# Nanobody variants against the Bacillota protease Prp

The target is the ribosomal processing cysteine protease Prp from Bacillota; residues are numbered sequentially along each chain as shown.

Target sequence: MIDIKVERRRKEFVITITGHAQYAEPGKDIVCSAISALFENLIQSIEELTGACIYHDQTEGWHQIYGNHAEDDAILLVESFRLGCMSIASAYPDHVQCAYMKKG

Starting nanobody, the first template: QVQLQESGGGLVQAGGSLRLSCAASGHTDDIAIVGWFRQAPGKEREFVGAIILIIEKISYADSVKDRFTISRDNAKNTVYLEMNNLKPEDTAVYYCAAEDQPYNDLGSASIYSYWGQGTQVTVSS

Backbone model:
């Protein structure tokens, strides 16, 4: 199962993705591919389209973004990512779950 | 405006331990990363380790990995460098540094906007 956690506080955000969908074999798992595409698009979009500063890390079964100085444009992209992840989780509830936490 | 103050340096025998503290004051709410650097006489300043505070991601230089530990106080205004199994080659002035923006390359001194004055660590054989 993929576990997606989106945490927000004011102008900061942390996104953590752990695990594997286990929907199909590695290389043929469309659920893993969909989440990976959303994640990569989010990184590229924040870096190219906004002034927010991010740290990102990717290792097997662990992906994380930390950003701060996030204005409305970066926050909108984070919300867009969350909505996409929620849509995939709704379609594949045995393989993906997504949680959102807003602090302050 | 962030002010950093190192403490805990001194003279220690090889194989011994020291714990350095980096206390931050001023507008500390936005500090994203704290790094430790050191400079031996006649050498360039080198990276020791760093922490991204909110996610607690810690990185170390290979030369100190498994001997040094970075941690932070629950109050989040103090970062520690615990140095164990010290060697004479660890002798240097140790500096803490801070930056309010996250970066992937934590080991570059040029990314840090705020620096302490340094504390001397001397390891005798």

All structures and binding changes described here are computed predictions, and none has been confirmed by measurement.

1. The first variant combines I52L and K57G, both in CDR2. In the template, the binder's Ile52 packs against the target's Tyr55 and Tyr66, while Lys57 lies against Tyr55 and forms a salt bridge with the target's Asp57. When I52L and K57G are modeled together, the complex with the target is destabilized. The template stays as it was. The new residues cannot be placed reliably. A likely factor is that glycine has no side chain to offer Tyr55 and no charge to offer Asp57, but the two changes are not separated.

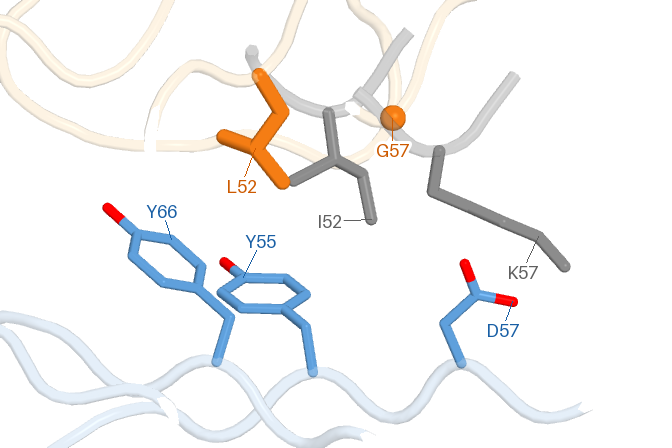
Close-up of I52L and K57G, with the old side chains gray, the new ones orange and the target's Tyr55, Asp57 and Tyr66 blue. Each close-up shows one of several predicted models, with close polar atoms joined by dashes; some don't hold up in repeat predictions, and the text doesn't count them.

2. This variant pairs A32K in CDR1 with N104S in CDR3. The binder's Ala32 rests on the target's Tyr66. Asn104 packs on Tyr55, and its side chain hydrogen-bonds to the backbone of the target's His56. Under A32K and N104S, predicted binding to the target is worse, and the template is kept. The model does not settle on an interface for either new residue. Serine is shorter than asparagine and may not reach the same partners, though Lys32 could equally be at fault.

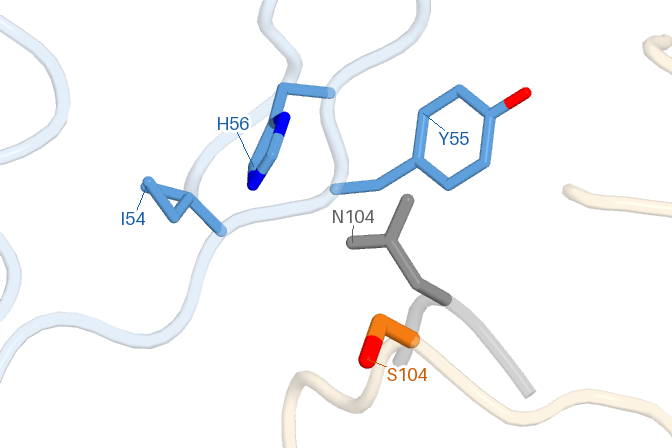
Close-up of N104S laid onto the earlier design's pose, with the target's Ile54, Tyr55 and His56.

3. N104S returns, now with P102I beside it in CDR3. The binder's Pro102 touches the target's Cys53, Ile54, Tyr66 and Asn68; Asn104 has the contacts just described. It would seem from the model that P102I with N104S leaves affinity for the target lower, so neither change is carried forward. With no dependable contacts for the new residues, the cause stays open: isoleucine is still hydrophobic, and N104S is again part of the pair.

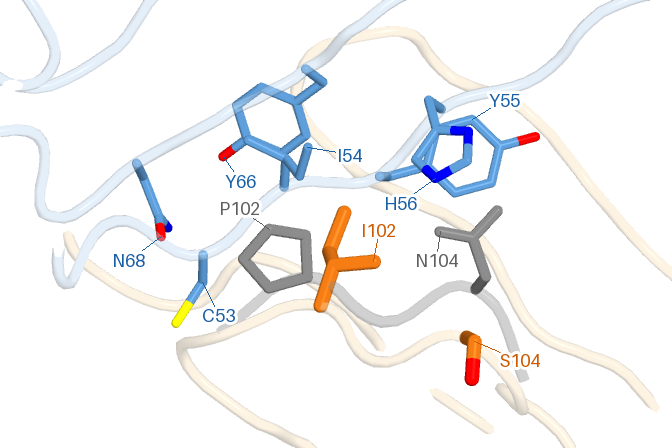
Close-up of P102I and N104S laid onto the earlier design's pose, with the target's Cys53, Ile54, Tyr55, His56, Tyr66 and Asn68.

4. Two neighboring CDR2 residues change: I54R and I55L. The binder's Ile54 packs only on the target's Tyr66, whereas Ile55 reaches Val14, Tyr55, Gln64 and Tyr66. Predicted affinity class for I54R with I55L: greatly improved. Both changes enter the template. Arg54 now forms salt bridges with the target's Glu7 and Glu12 and packs on Glu12, Val14 and Tyr66, while Leu55 keeps all of its predecessor's contacts. The new positive charge facing two acidic residues probably contributes most, though the changes are not tested apart.

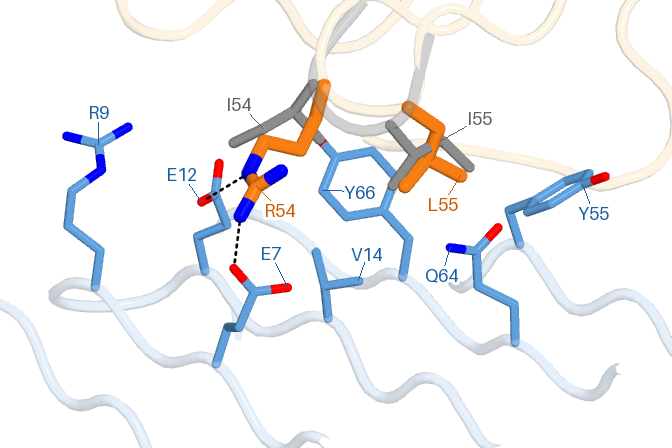
Close-up of I54R and I55L, with the target's Glu7, Arg9, Glu12, Val14, Tyr55, Gln64 and Tyr66.

5. The next variant carries R54L and Y103F. The binder's Arg54 holds the salt bridges to the target's Glu7 and Glu12; Tyr103, in CDR3, packs on Cys53. When R54L and Y103F are modeled, the complex with the target is strongly destabilized, and the template keeps Arg54 and Tyr103. Neither replacement has a trustworthy position. Leucine is hydrophobic but uncharged, so it cannot answer the two glutamates, which may explain much of the loss.

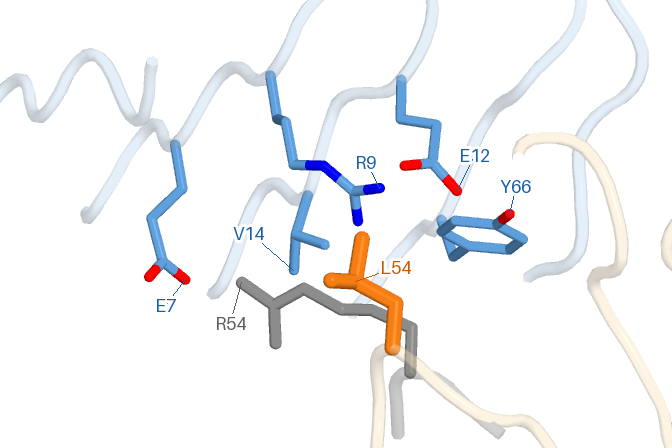
Close-up of R54L, with the target's Glu7, Arg9, Glu12, Val14 and Tyr66.

6. Here A32D is combined with Y103R. The binder's Ala32 packs on the target's Tyr66, and Tyr103 on Cys53. Under A32D and Y103R, predicted binding to the target is about the same, so the template does not change. Asp32 gains hydrogen bonds to Tyr66, Asn68 and His69, but Arg103 only grazes Ile54 and Tyr55. Elsewhere, the backbone hydrogen bonds from the binder's Asp30 and Asp100 to Asn68 disappear, though Asp100 makes a new one to His69. Gains and losses may simply offset each other.

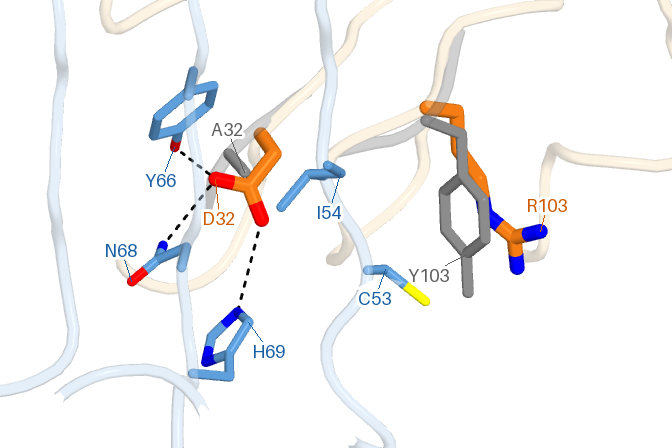
Close-up of A32D and Y103R, with the target's Cys53, Ile54, Tyr66, Asn68 and His69.

7. This variant makes R54S and K57W in CDR2. The binder's Arg54 pairs with the target's Glu7 and Glu12, and Lys57 packs on Tyr55 and pairs with Asp57. It would seem from the model that R54S with K57W leaves affinity for the target much lower; both changes are dropped. No firm contacts emerge for the new side chains. Both replacements remove a positive charge that faces acidic target residues, a plausible shared cause.

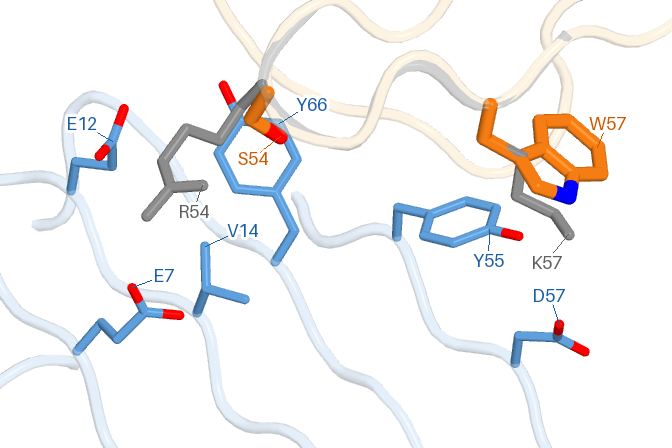
Close-up of R54S and K57W laid onto the earlier design's pose, with the target's Glu7, Glu12, Val14, Tyr55, Asp57 and Tyr66.

8. Three CDR2 changes come together: R54P, L55Y and K57H. Besides the charged contacts of Arg54 and Lys57, the template has the binder's Leu55 packed among the target's Val14, Tyr55, Gln64 and Tyr66. Predicted affinity class for R54P, L55Y and K57H: severely compromised. The template is retained. The altered loop has no well-defined placement. Proline cannot replace arginine's charge, but a bulkier residue 55 and the loss of Lys57 may matter too.

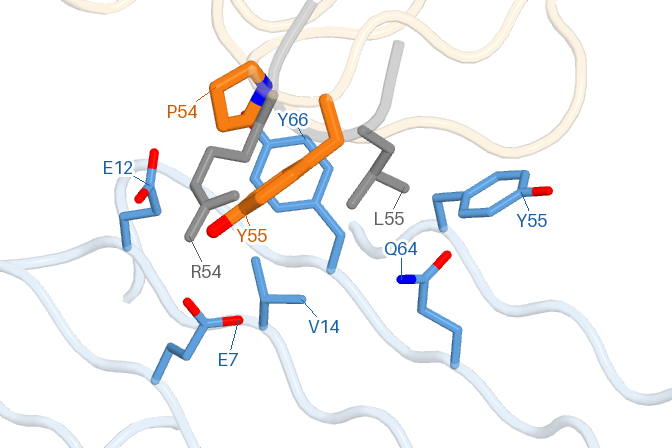
Close-up of R54P and L55Y laid onto the earlier design's pose, with the target's Glu7, Glu12, Val14, Tyr55, Gln64 and Tyr66.

9. R54D is tried with P102A. The binder's Arg54 faces the target's Glu7 and Glu12, and Pro102 now packs on Ile54, Tyr55, Tyr66, Gly67 and Asn68. When R54D and P102A are modeled, the complex with the target is strongly destabilized, leaving the template in place. The model offers no secure contacts for either residue. Aspartate would put negative charge near two glutamates, so repulsion is a reasonable inference; the smaller Ala102 may add to the loss.

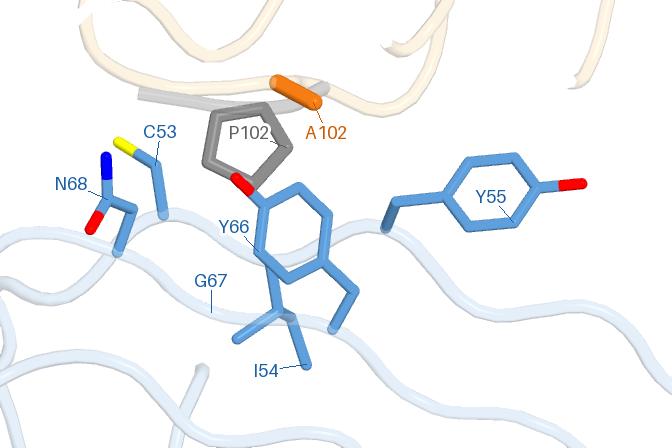
Close-up of P102A laid onto the earlier design's pose, with the target's Cys53, Ile54, Tyr55, Tyr66, Gly67 and Asn68.

10. I52L reappears, this time with N104P. The binder's Ile52 packs on the target's Tyr55 and Tyr66; Asn104 packs on Tyr55 and His56 and hydrogen-bonds through its side chain to the His56 backbone. Under I52L and N104P, predicted binding to the target is far worse, and the template stands. Leu52 keeps both tyrosine contacts, but Pro104 only brushes Ile54. Proline's side chain cannot hydrogen-bond as asparagine's does, which makes N104P the likelier culprit, though not a proven one.

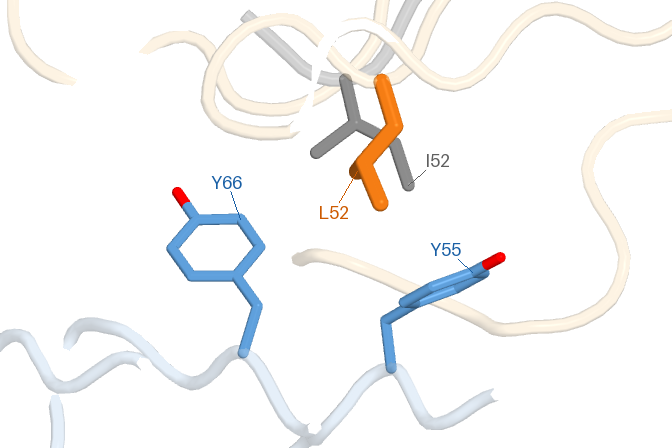
Close-up of I52L, with the target's Tyr55 and Tyr66.

11. This variant has R54M, D100Y and P102N. The binder's Arg54 and Pro102 have the contacts already described, while Asp100 makes a backbone hydrogen bond to the target's Asn68 and packs on His69. It would seem from the model that R54M, D100Y and P102N leave affinity for the target far lower. None is adopted. The new contacts cannot be resolved. Methionine is long and flexible but uncharged, so length alone may not replace arginine; the CDR3 changes remain possible causes.

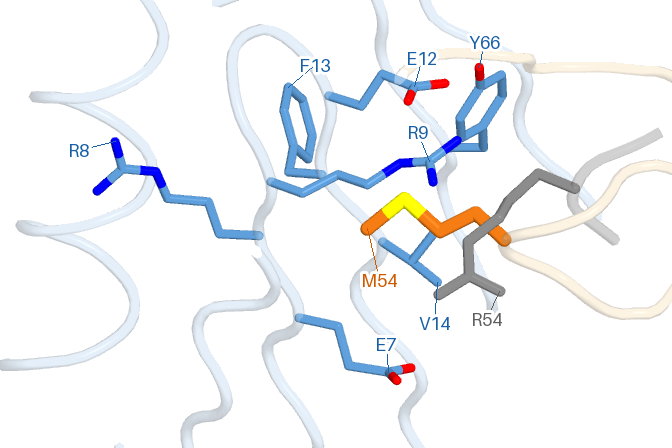
Close-up of R54M, with the target's Glu7, Arg8, Arg9, Glu12, Phe13, Val14 and Tyr66.

12. Two CDR3 residues change: Q101R and Y103Q. In the template, the binder's Gln101 and Tyr103 both pack on the target's Cys53. Predicted affinity class for Q101R with Y103Q: improved. Both changes join the template. Arg101 still packs on Cys53, but Gln103 only skims Ile54 and Tyr55. The binder's Asp30 loses its backbone hydrogen bond to Asn68, and Asn104 no longer packs on His56. These contacts do not explain the gain.

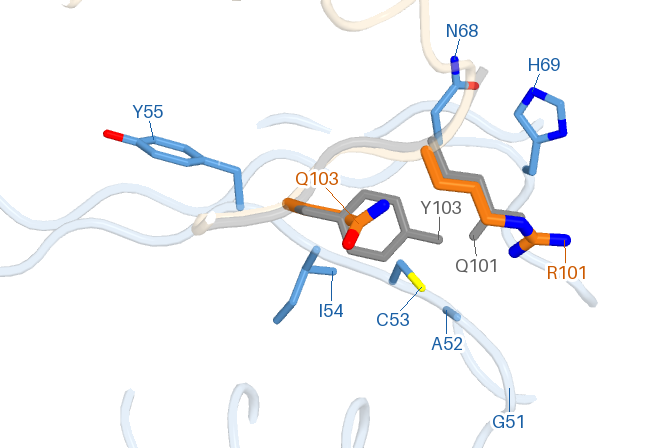
Close-up of Q101R and Y103Q, with the target's Gly51, Ala52, Cys53, Ile54, Tyr55, Asn68 and His69.

13. R54S is now joined by L55E. The binder's Arg54 forms the salt bridges to the target's Glu7 and Glu12, and Leu55 packs on Val14, Tyr55, Gln64 and Tyr66. When R54S and L55E are modeled, the complex with the target is strongly destabilized, so the template is unchanged. Neither side chain finds a credible position. One replacement removes a positive charge and the other adds a negative one, a poor balance beside Glu7 and Glu12.

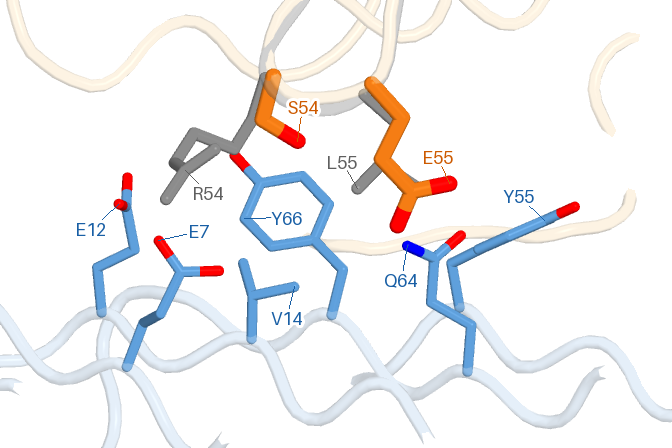
Close-up of R54S and L55E laid onto the earlier design's pose, with the target's Glu7, Glu12, Val14, Tyr55, Gln64 and Tyr66.

14. D30S in CDR1 is paired with P102K in CDR3. The binder's Asp30 has only a marginal contact with the target's Asn68, while Pro102 packs on Ile54, Tyr66, Gly67 and Asn68. Under D30S and P102K, predicted binding to the target is far worse; the template remains. No clear interface is modeled. Lysine places a charge where proline made nonpolar contacts, which may be costly, but D30S is not ruled out.

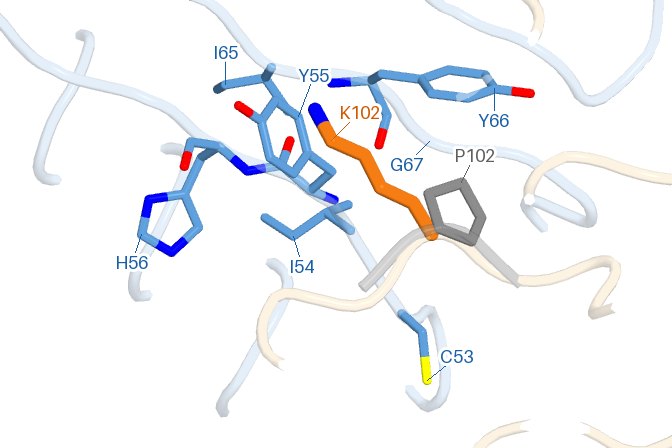
Close-up of P102K laid onto the earlier design's pose, with the target's Cys53, Ile54, Tyr55, His56, Ile65, Tyr66 and Gly67.

15. D30Y is combined with L55N. The binder's Asp30 sits at the margin near the target's Asn68, and Leu55 packs on Val14, Tyr55, Gln64 and Tyr66. It would seem from the model that D30Y with L55N leaves affinity for the target much lower, and neither change is kept. The predicted contacts are too uncertain to read. Asparagine is more polar than leucine and probably suits Val14 and the two tyrosines less well; the share due to D30Y is unknown.

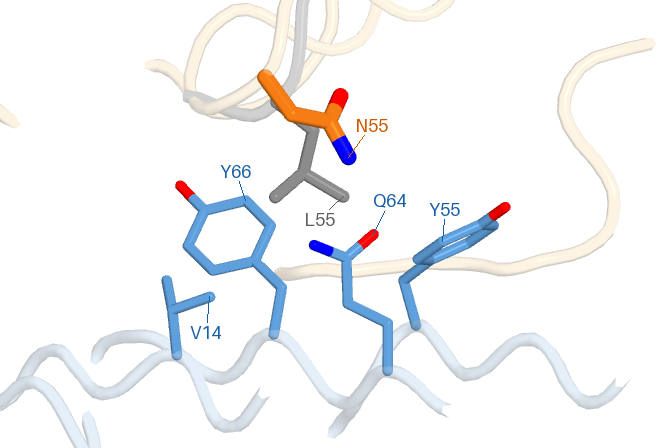
Close-up of L55N laid onto the earlier design's pose, with the target's Val14, Tyr55, Gln64 and Tyr66.

16. This variant makes R54K, L55I and P102F. The binder's Arg54 and Leu55 have their established CDR2 contacts, and Pro102 packs on the target's Ile54, Tyr66, Gly67 and Asn68. Predicted affinity class for R54K, L55I and P102F: improved. All three enter the template. Lys54 still packs on Glu12, Val14 and Tyr66, without the listed salt bridges, and Ile55 keeps every Leu55 contact. Phe102 packs on Cys53, Ile54, Tyr55 and Tyr66 and makes a backbone hydrogen bond to Asn68. Its larger aromatic surface may drive the gain, although Ala32, Arg101 and Asn104 each lose a contact.

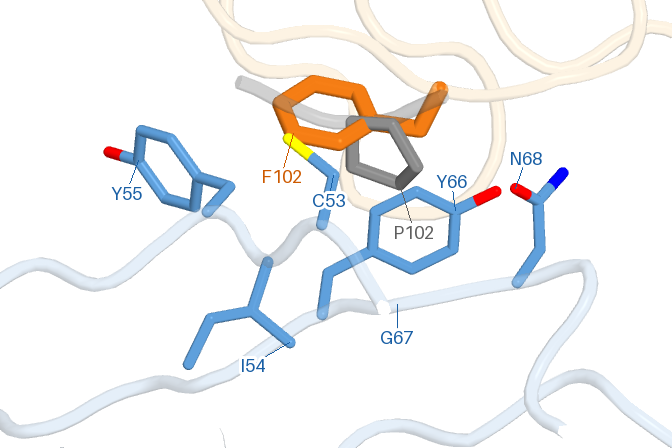
Close-up of P102F, with the target's Cys53, Ile54, Tyr55, Tyr66, Gly67 and Asn68.

17. A32L, D100T and Q103F are made together. The binder's Ala32 lies lightly against the target's Tyr66 and Asn68, Asp100 makes a backbone hydrogen bond to Asn68, and Gln103 is just within reach of Cys53. When A32L, D100T and Q103F are modeled, the complex with the target is strongly destabilized. The template is not altered. The new arrangement is unresolved, and such modest starting contacts do not explain so large a loss.

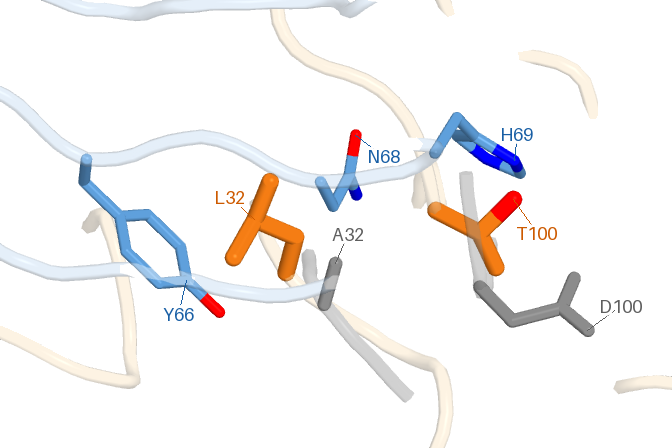
Close-up of A32L and D100T, with the target's Tyr66, Asn68 and His69.

18. I52K is paired with F102G. The binder's Ile52 packs on the target's Tyr55 and Tyr66; Phe102 covers Cys53, Ile54, Tyr55 and Tyr66 and has its backbone hydrogen bond to Asn68. Under I52K and F102G, predicted binding to the target is far worse, so both are rejected. The model gives no usable contacts for the replacements. Glycine removes the whole aromatic side chain, a probable cost, while Lys52 puts charge in a nonpolar position.

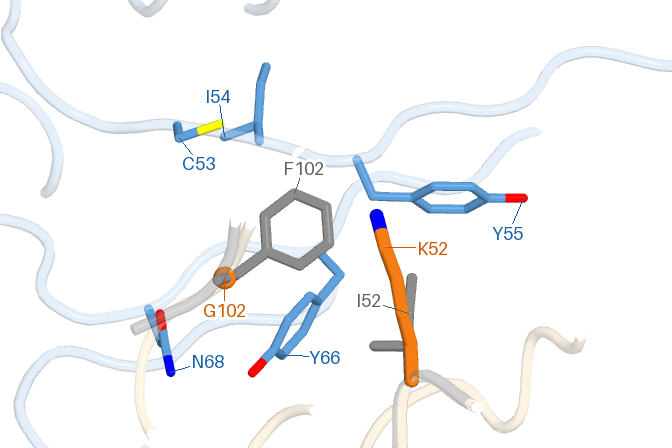
Close-up of I52K and F102G laid onto the earlier design's pose, with the target's Cys53, Ile54, Tyr55, Tyr66 and Asn68.

19. K54N is combined with F102K. The binder's Lys54 packs on the target's Glu12, Val14 and Tyr66, and Phe102 holds the contacts listed above. It would seem from the model that K54N with F102K leaves affinity for the target far lower, and the template is kept. Neither new residue is placed with confidence. The pair removes the positive charge near Glu12 and the aromatic ring at 102; either loss could matter.

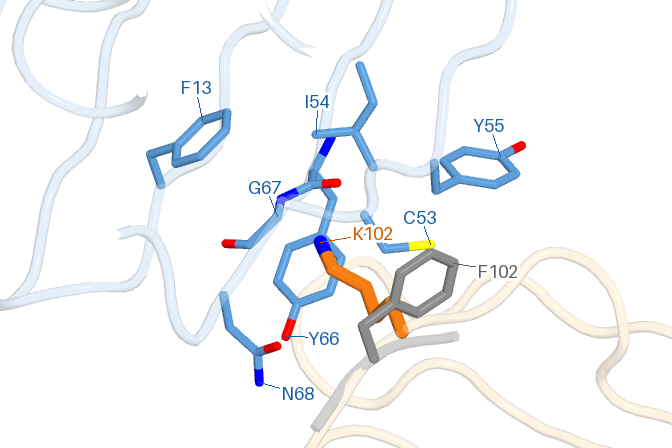
Close-up of F102K laid onto the earlier design's pose, with the target's Phe13, Cys53, Ile54, Tyr55, Tyr66, Gly67 and Asn68.

The best design overall is the template set by the sixteenth variant. It differs from the start by I54K, Q101R, P102F and Y103Q, with Ile55 restored, and its predicted affinity is far higher than the starting design's.

Final design: QVQLQESGGGLVQAGGSLRLSCAASGHTDDIAIVGWFRQAPGKEREFVGAIILKIEKISYADSVKDRFTISRDNAKNTVYLEMNNLKPEDTAVYYCAAEDRFQNDLGSASIYSYWGQGTQVTVSS

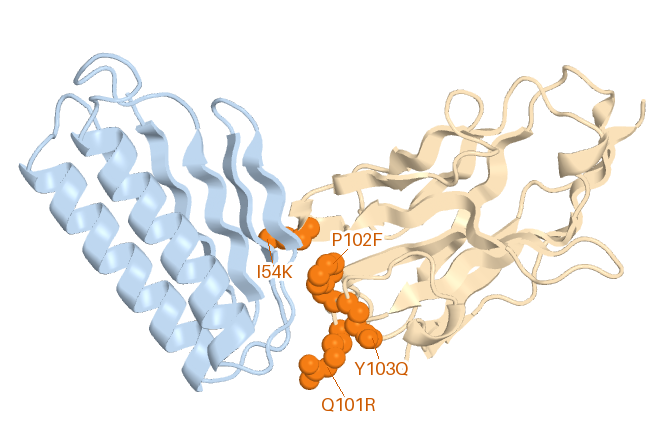
The whole final complex, with the target pale blue, the binder pale orange, and the side chains that differ from the start shown as orange spheres.

What this target wants, as far as the predictions favor anything, is a binder that matches a nonpolar, tyrosine-rich surface bordered by acidic residues. Position 54 is the clearest case: arginine and lysine appear in the improved designs, beside the target's Glu7 and Glu12, while every uncharged or acidic replacement for them falls in a much weaker variant. Position 55 favors isoleucine or leucine against Val14, Tyr55 and Tyr66; tyrosine, glutamate and asparagine all appear in losing combinations.

Position 102 favors phenylalanine, which spans Cys53, Ile54, Tyr55 and Tyr66. Glycine and lysine in its place accompany large losses, and isoleucine did not help in place of the original proline, so hydrophobicity alone may not be enough. At position 52, isoleucine is the safe choice: leucine can keep its contacts, but both variants with it did worse, as did the one with lysine.

Lys57 and Asn104 are best kept, since every variant that changes them is weaker, though always alongside another change. Asp30 and Asp100 call for similar caution. Arg101 and Gln103 are favored only as a pair, for reasons the contacts do not show. Above all, avoid losing the positive charge at 54 or placing polar or charged side chains at 55 and 102.